Target, a DUF3126 domain-containing protein from Hyphomicrobiales: MTHELYRVIRLLERERIHYRLDRHRDDSIMVTATLVGERIEIDVFEDGHIEYSRFRGSEDVEDDVALLEALFREEGKE

Starting binder, a nanobody (VHH): EVKLVESGGGLVQPGGSLRLSCAASGFTYSTLFMGWYRQTPGKQRDLVADIFLNGATNYGDSVKGRFTISRDNTKNTVYLQMNSLKPEDTAVYYCARDVLGGGALRTYWGQGTQVTVSS

The two are predicted to dock like this:
Amino acid sequence: MTHELYRVIRLLERERIHYRLDRHRDDSIMVTATLVGERIEIDVFEDGHIEYSRFRGSEDVEDDVALLEALFREEGKE
Amino acid sequence: EVKLVESGGGLVQPGGSLRLSCAASGFTYSTLFMGWYRQTPGKQRDLVADIFLNGATNYGDSVKGRFTISRDNTKNTVYLQMNSLKPEDTAVYYCARDVLGGGALRTYWGQGTQVTVSS
């Protein structure tokens, strides 16, 4: 049985998403995934449950949002 | 080929309940989040609730304790149970699917379903 932490990081690696692992609590590991226009903090607990927060928006992210919209218009009129 | 179809909206009195459904088809890429957003005229779409790939959930502050998001993986369907509805919940509700690709999440949207809470 694969712990949920490994399922999360394998998904991120398969999709080539940059991530970092940090330990701030004795019962969890935080996976921080950095995406275009969004950062996701995923706390993976020892029992396998997950809590997460999604972060979008800063002065730099305003430029990233415009870039993201342009990117999807050009590539992904799928 | 990718399609999201919402249903279950309508008119309801304050204090009432509705259950929204969103059936998905044609998705072949990894979905990181499924969720519900709502929008009133002239405003941005606000997060109501989403589900992470392992089933963990997150809610907007104004709906915590009143709304419950759930899914049926066998039917590729996500639900929003809305209880104790208030006039402030009146909006077009959109289901959303956030799909990983190219270092980004791409959000696919349904057409929306109107929810109106009024006497």

The binder's CDR1 and CDR2 cover the target's strand residues Ile40, Ile42, Ile50, Tyr52 and Arg54. CDR3 reaches target Leu35 and Val36, and a patch formed by Leu11, Glu15 and Ile17. Numbering is sequential along each chain, not an antibody scheme.

All structures and outcomes here are computed, not measured, and real binding may differ. Each step modifies the parent, the best design so far.

## Step 1

The binder bearing A56N+L100K is predicted to engage the target far less tightly than the parent. In the parent, Ala56 rests on target Ile50 and Tyr52, and Leu100 on target Leu11, Glu15 and Ile17. The variant cannot be placed reliably, perhaps because polar side chains suit these largely hydrophobic patches poorly.

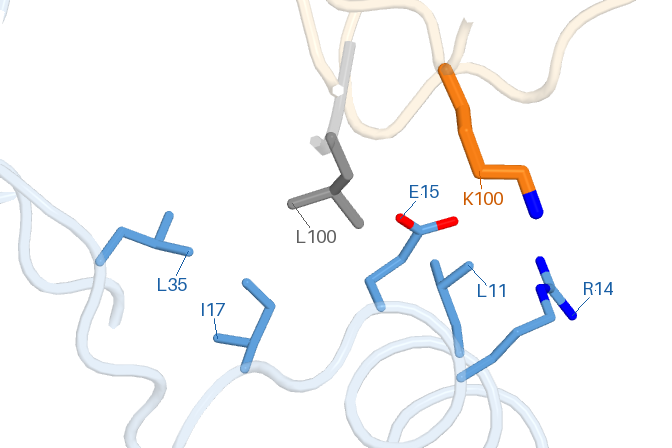
L100K near target Leu11, Glu15 and Ile17, with the old side chain gray, the new one orange and target residues blue. Dashes in these pictures mark polar contacts in a single prediction; some don't hold up in repeat predictions, and the text doesn't count them.

## Step 2

The modelled grip of the L100D+R106S variant loosens sharply. No dependable pose emerges. Binder Arg106 has no steady contact to lose, so suspicion falls on Asp100, which would bring a negative charge near target Glu15.

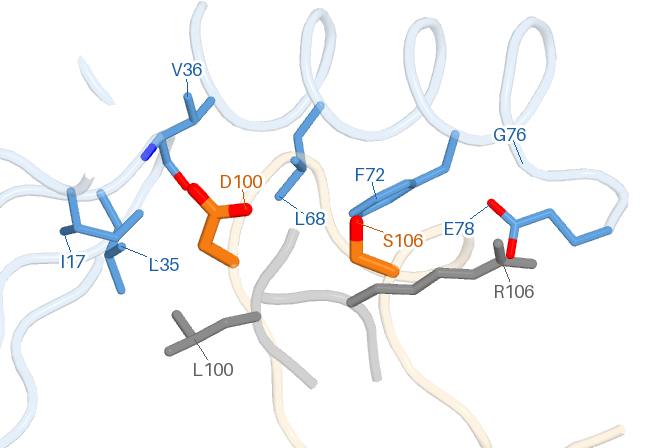
L100D+R106S with target Ile17, Leu35, Val36 and Phe72.

## Step 3

Applied to the parent, F33T+A56R+L100D+L105I strongly disfavors predicted binding. Every substitution alters a packing residue, including binder Phe33, whose ring lies against target Ile40, Tyr52 and Arg54. The variant's placement is uncertain, and no single cause can be isolated.

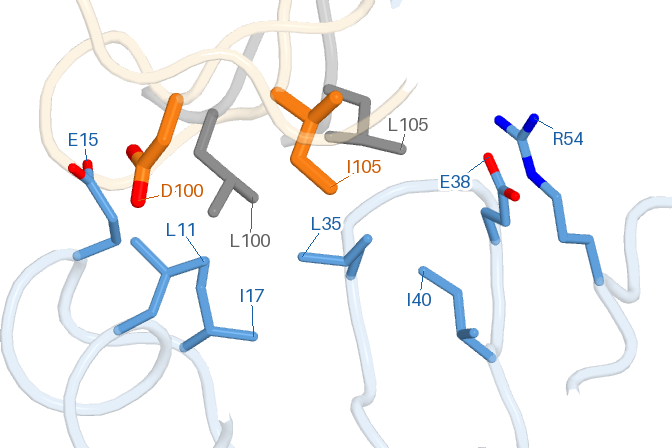
L100D+L105I with target Glu15, Ile17, Leu35 and Ile40.

## Step 4

A104E+R106Y leaves computed target engagement comparable to the parent's. Binder Glu104 keeps alanine's contact with target Val36, and Tyr106 finds target Leu68, Leu71 and Phe72. Binder Asn58 gains hydrogen bonds to target Tyr52, while binder Phe52 leaves target Val8. The added contacts bring no clear advantage, and the parent stays.

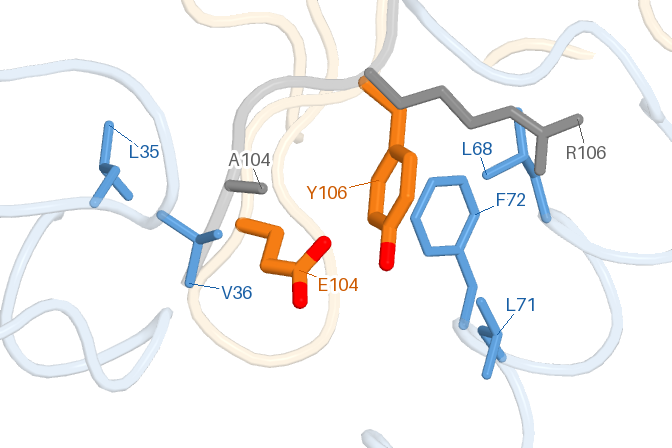
A104E+R106Y with target Val36, Leu68, Leu71 and Phe72.

## Step 5

Were the binder to take on S30V, the expected result would be a large loss of binding. Binder Ser30 hydrogen-bonds to target Arg14, whereas the variant has no trustworthy pose. Valine removes the hydroxyl and adds branched bulk, which suggests that this position needs a small polar side chain.

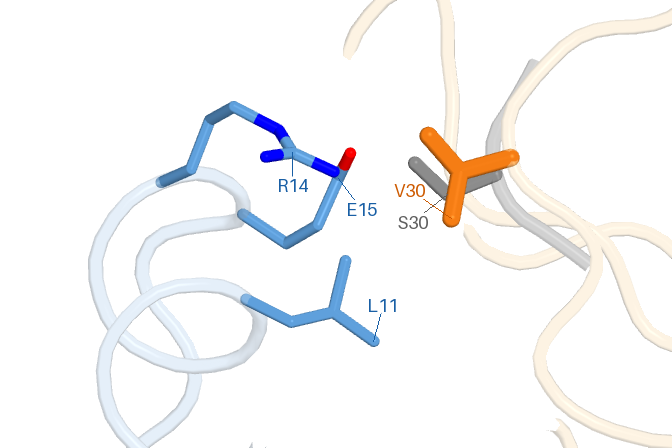
S30V with target Leu11, Arg14 and Glu15.

## Step 6

With the parent as the baseline, A56I+L100W+L105I+R106V greatly lowers predicted affinity. No convincing complex forms. Larger side chains at binder positions 56 and 100 may crowd surfaces that alanine and leucine fit, though reshaping Leu105 against target Leu35 could also matter.

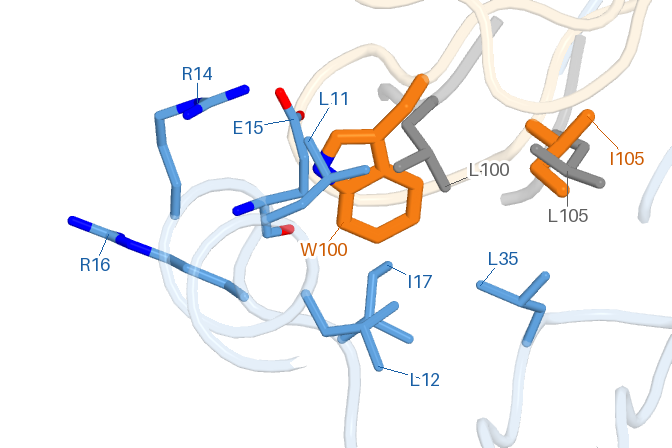
L100W+L105I with target Leu11, Glu15, Ile17 and Leu35.

## Step 7

The binder bearing F52L+N54V+D98E+R106Y is modelled to engage about as tightly as the parent. In a shifted pose, binder Leu52 keeps target Ile42 and Tyr52 but loses Ile50 and Val8, the latter now met by binder Val54. Binder Glu98 forms salt bridges with target Arg54 and Arg56 but approaches the like-charged Glu38. Gains and losses may cancel, and the parent stays.

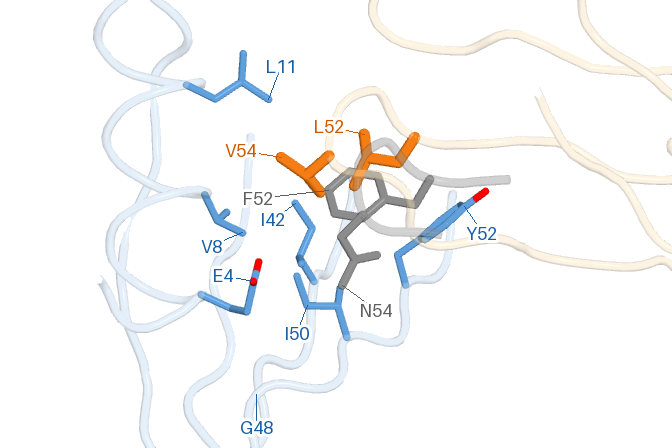
F52L+N54V with target Val8, Ile42, Ile50 and Tyr52.

## Step 8

The predicted grip of the G101R variant neither tightens nor loosens. Binder Gly101 only grazes target Glu15, while arginine forms a salt bridge with target Glu75. That pairing may barely repay the cost of shedding water, and binder Phe52 also loses target Val8. The parent is unchanged.

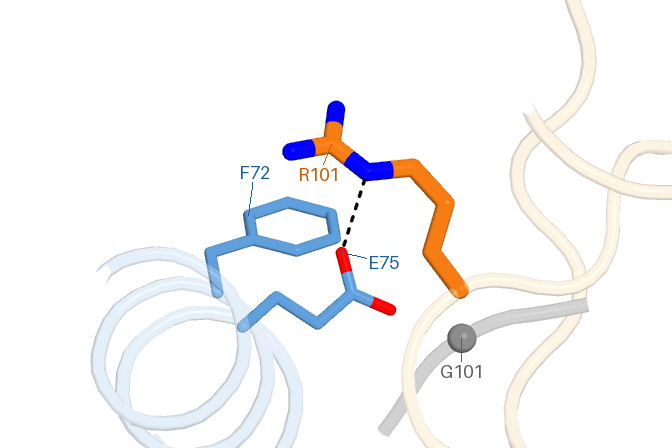
G101R with target Phe72 and Glu75.

## Step 9

Applied to the parent, R106L is computed to be binding-neutral. Leucine gives this previously unengaged position a contact with target Phe72. The pose shifts, and the binder gains hydrogen bonds to target Glu4 and Tyr52 but gives up some packing on Val8, Leu11 and Ile50. The trade appears even and is not adopted.

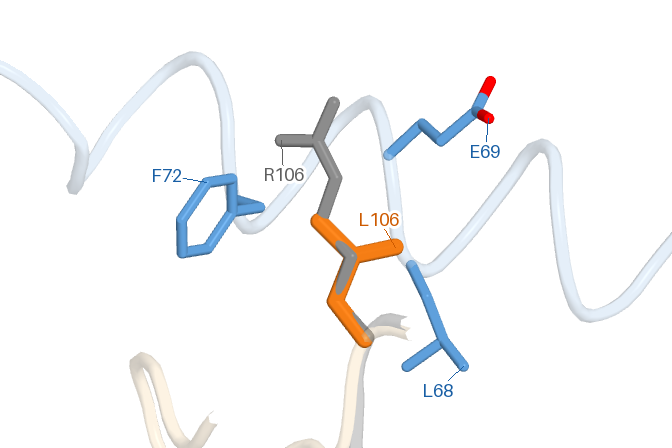
R106L with target Leu68, Glu69 and Phe72.

## Step 10

Y29S+N54A+G101R+R106L improves predicted engagement and becomes the parent. Binder Ala54 exchanges asparagine's packing on target Glu4 and Ile50 for a backbone hydrogen bond to Arg7. Binder Arg101 meets target Phe72, Leu106 meets target Glu69, and Ser29 has no steady partner. As the pose shifts, binder Leu32 reaches target Ile17 and Asn58 hydrogen-bonds to target Tyr52, though binder Phe52 and Leu100 lose some packing. G101R and R106L are each neutral alone, so the gain presumably involves the other substitutions or the combination.

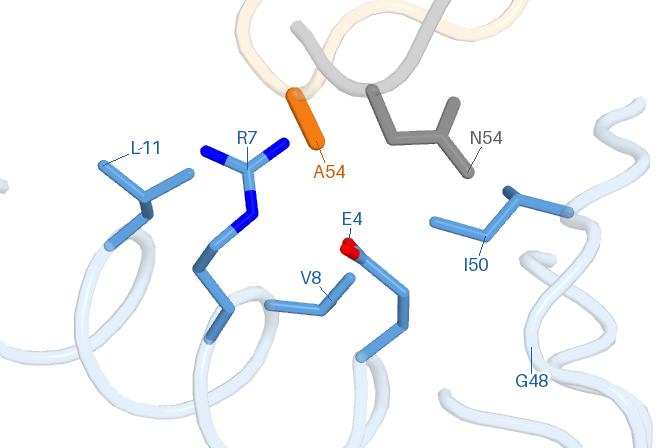
N54A with target Glu4, Arg7 and Ile50.

## Step 11

Were the binder to take on T28R+S30H+F33E+T57L, predicted binding would fall steeply. The variant finds no reliable pose. Binder Thr28 and Thr57 only brush the target, so the likelier causes are replacing Ser30, now hydrogen-bonded to target Glu15, and exchanging the Phe33 ring for a charge beside target Ile40.

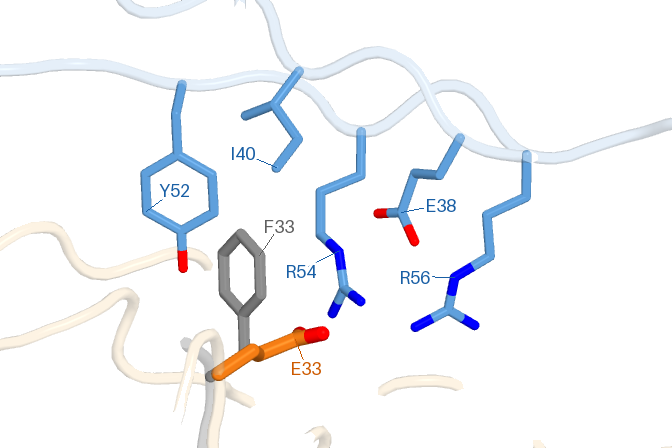
F33E with target Glu38, Ile40, Tyr52 and Arg54.

## Step 12

Relative to the parent, N58R+G102D raises computed affinity and is carried forward. Binder Arg58 gives up asparagine's hydrogen bonds to target Tyr52 and lies against both that ring and target Arg54, despite the like charge. Binder Phe52 gains a backbone hydrogen bond to target Tyr52, while Asp102 only skims target Val36. Arginine's broader packing may help, but neither substitution is tested alone.

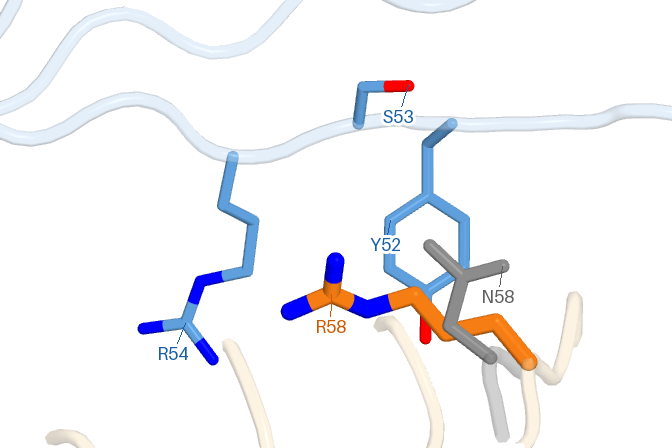
N58R with target Tyr52, Ser53 and Arg54.

## Step 13

The binder bearing D50Q+L100W is expected to engage far less tightly than the parent. Binder Gln50 still hydrogen-bonds to target Tyr52, but aspartate's salt bridge with target Arg54 becomes a neutral hydrogen bond. In a shifted pose, binder Trp100 contacts target Ile17, Leu35 and the Glu15 backbone. Either the lost charge pair or the added bulk could be responsible.

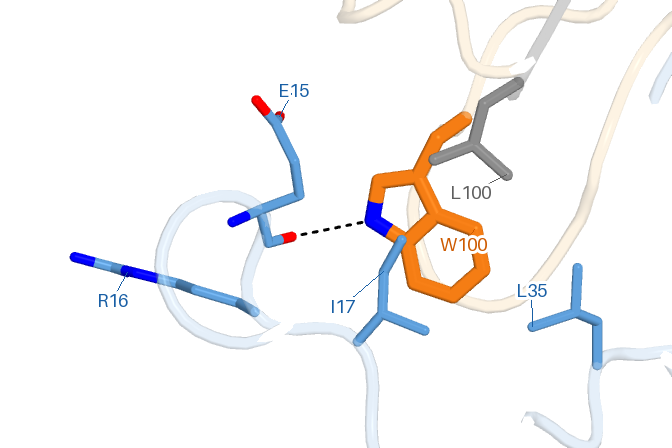
L100W with target Glu15, Ile17 and Leu35.

## Step 14

The modelled grip of the D50S+L105I variant loosens greatly. The binder sits differently, and its Ser50 retains none of aspartate's bonds to target Tyr52 and Arg54. Binder Ile105 touches target Ile40 and Arg54 as well as Leu35, apparently without compensating.

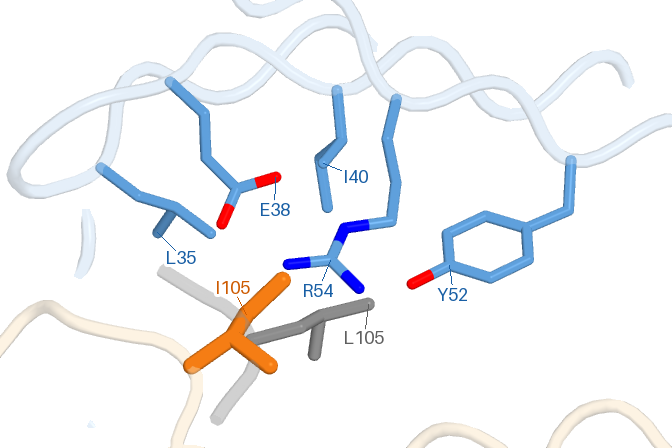
L105I with target Leu35, Ile40 and Arg54.

## Step 15

Applied to the parent, F33Q+L100K+A104Y+Y108H heavily disfavors predicted binding. No credible pose remains. Polar replacements for binder Phe33 and Leu100 plausibly undo hydrophobic packing, although tyrosine might also crowd the spot where Ala104 meets target Val36.

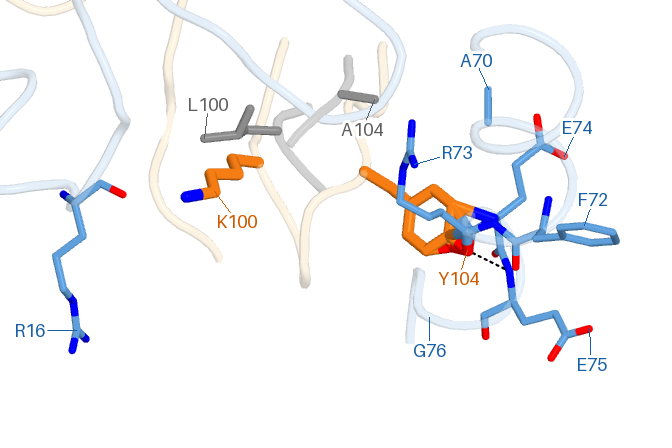
L100K+A104Y with target Arg16, Phe72 and Glu75.

## Step 16

S30G+R58N+D98A+D102G leaves computed engagement much reduced. Besides reversing step 12, it removes binder Ser30's hydrogen bond to target Glu15 and binder Asp98's salt bridge with target Arg54. The binder adopts another pose, in which its Asn58 and Ala98 lack steady partners. The lost polar contacts may help set its orientation.

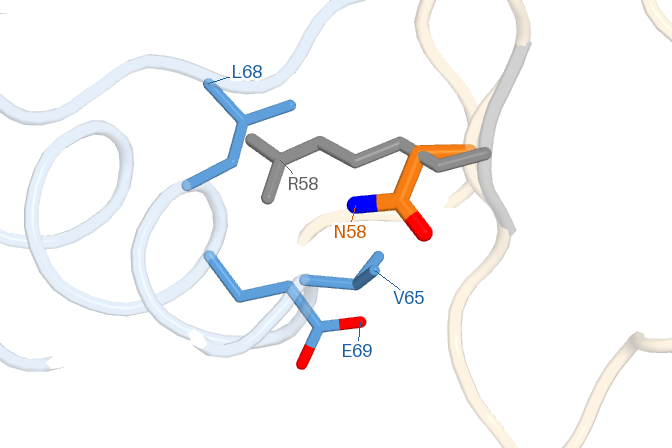
R58N with target Val65, Leu68 and Glu69.

## Step 17

Were the binder to take on L32G+F52L+T57V+Y108E, a large loss of binding would be expected. The parent's Leu32 touches target Ile17, and its Phe52 touches target Ile42 and Tyr52. The variant's pose is unresolved. F52L is tolerated in step 7's combination, so it cannot simply be blamed, and glycine may instead make CDR1 too flexible.

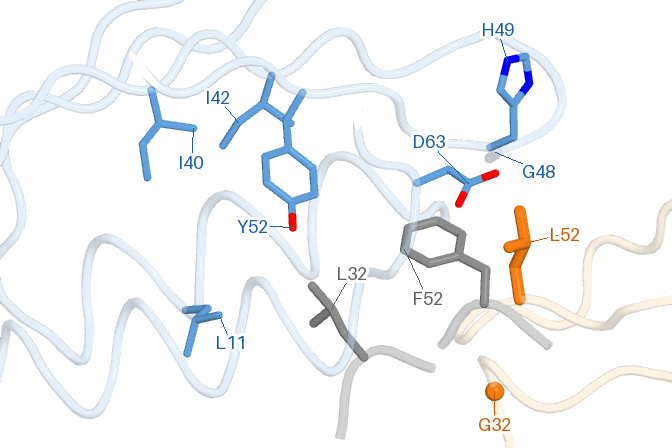
F52L+L32G with target Leu11, Ile40, Ile42 and Tyr52.

## Step 18

Against the parent, G55D raises predicted affinity and is kept. Neither glycine nor aspartate makes a steady target contact. Elsewhere, binder Phe52 regains target Ile50, Ala54 meets target Glu4, and Leu32 leaves target Ile17. A backbone hydrogen bond to target Tyr52 passes from binder Phe52 to Arg58. Direct contacts do not explain the gain, which may come from an adjustment of CDR2.

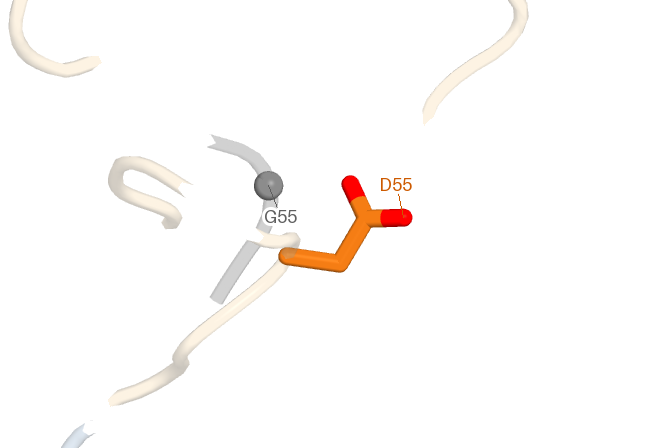
G55D, with no target residue near enough to be drawn.

## The resulting design

The best design overall: EVKLVESGGGLVQPGGSLRLSCAASGFTSSTLFMGWYRQTPGKQRDLVADIFLADATRYGDSVKGRFTISRDNTKNTVYLQMNSLKPEDTAVYYCARDVLRDGALLTYWGQGTQVTVSS

It carries Y29S+N54A+G55D+N58R+G101R+G102D+R106L and is predicted to bind far better than the starting design, with moderate confidence in the modelled interface.

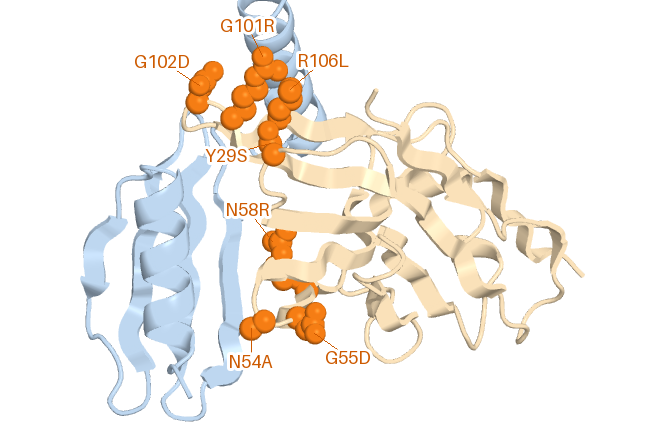
The final complex, with the target pale blue, the binder pale orange and side chains that differ from the start as orange spheres.

## What this target wants

The predictions favor a binder built around target Tyr52 and Arg54. Binder Phe33 and Phe52 cover Tyr52 and the neighboring isoleucines, supported by a small Ala56 and a long Arg58. Acidic side chains at binder positions 50 and 98 pair with target Arg54. Around this center, the favored binder keeps a small hydrogen-bonding Ser30, Leu100 against target Ile17, Leu105 against target Leu35, and a backbone hydrogen bond from Gly103 to target Val36.

Every predicted gain includes a CDR2 substitution at position 54, 55 or 58, though only G55D is isolated. Extra contacts from binder positions 101 and 106 are not enough alone. The predictions argue against valine at binder position 30 and, on the evidence of combined substitutions only, against polar replacements for Phe33, removing the charge of Asp50 or Asp98, enlarging Ala56, and putting charged or bulky residues in place of Leu100.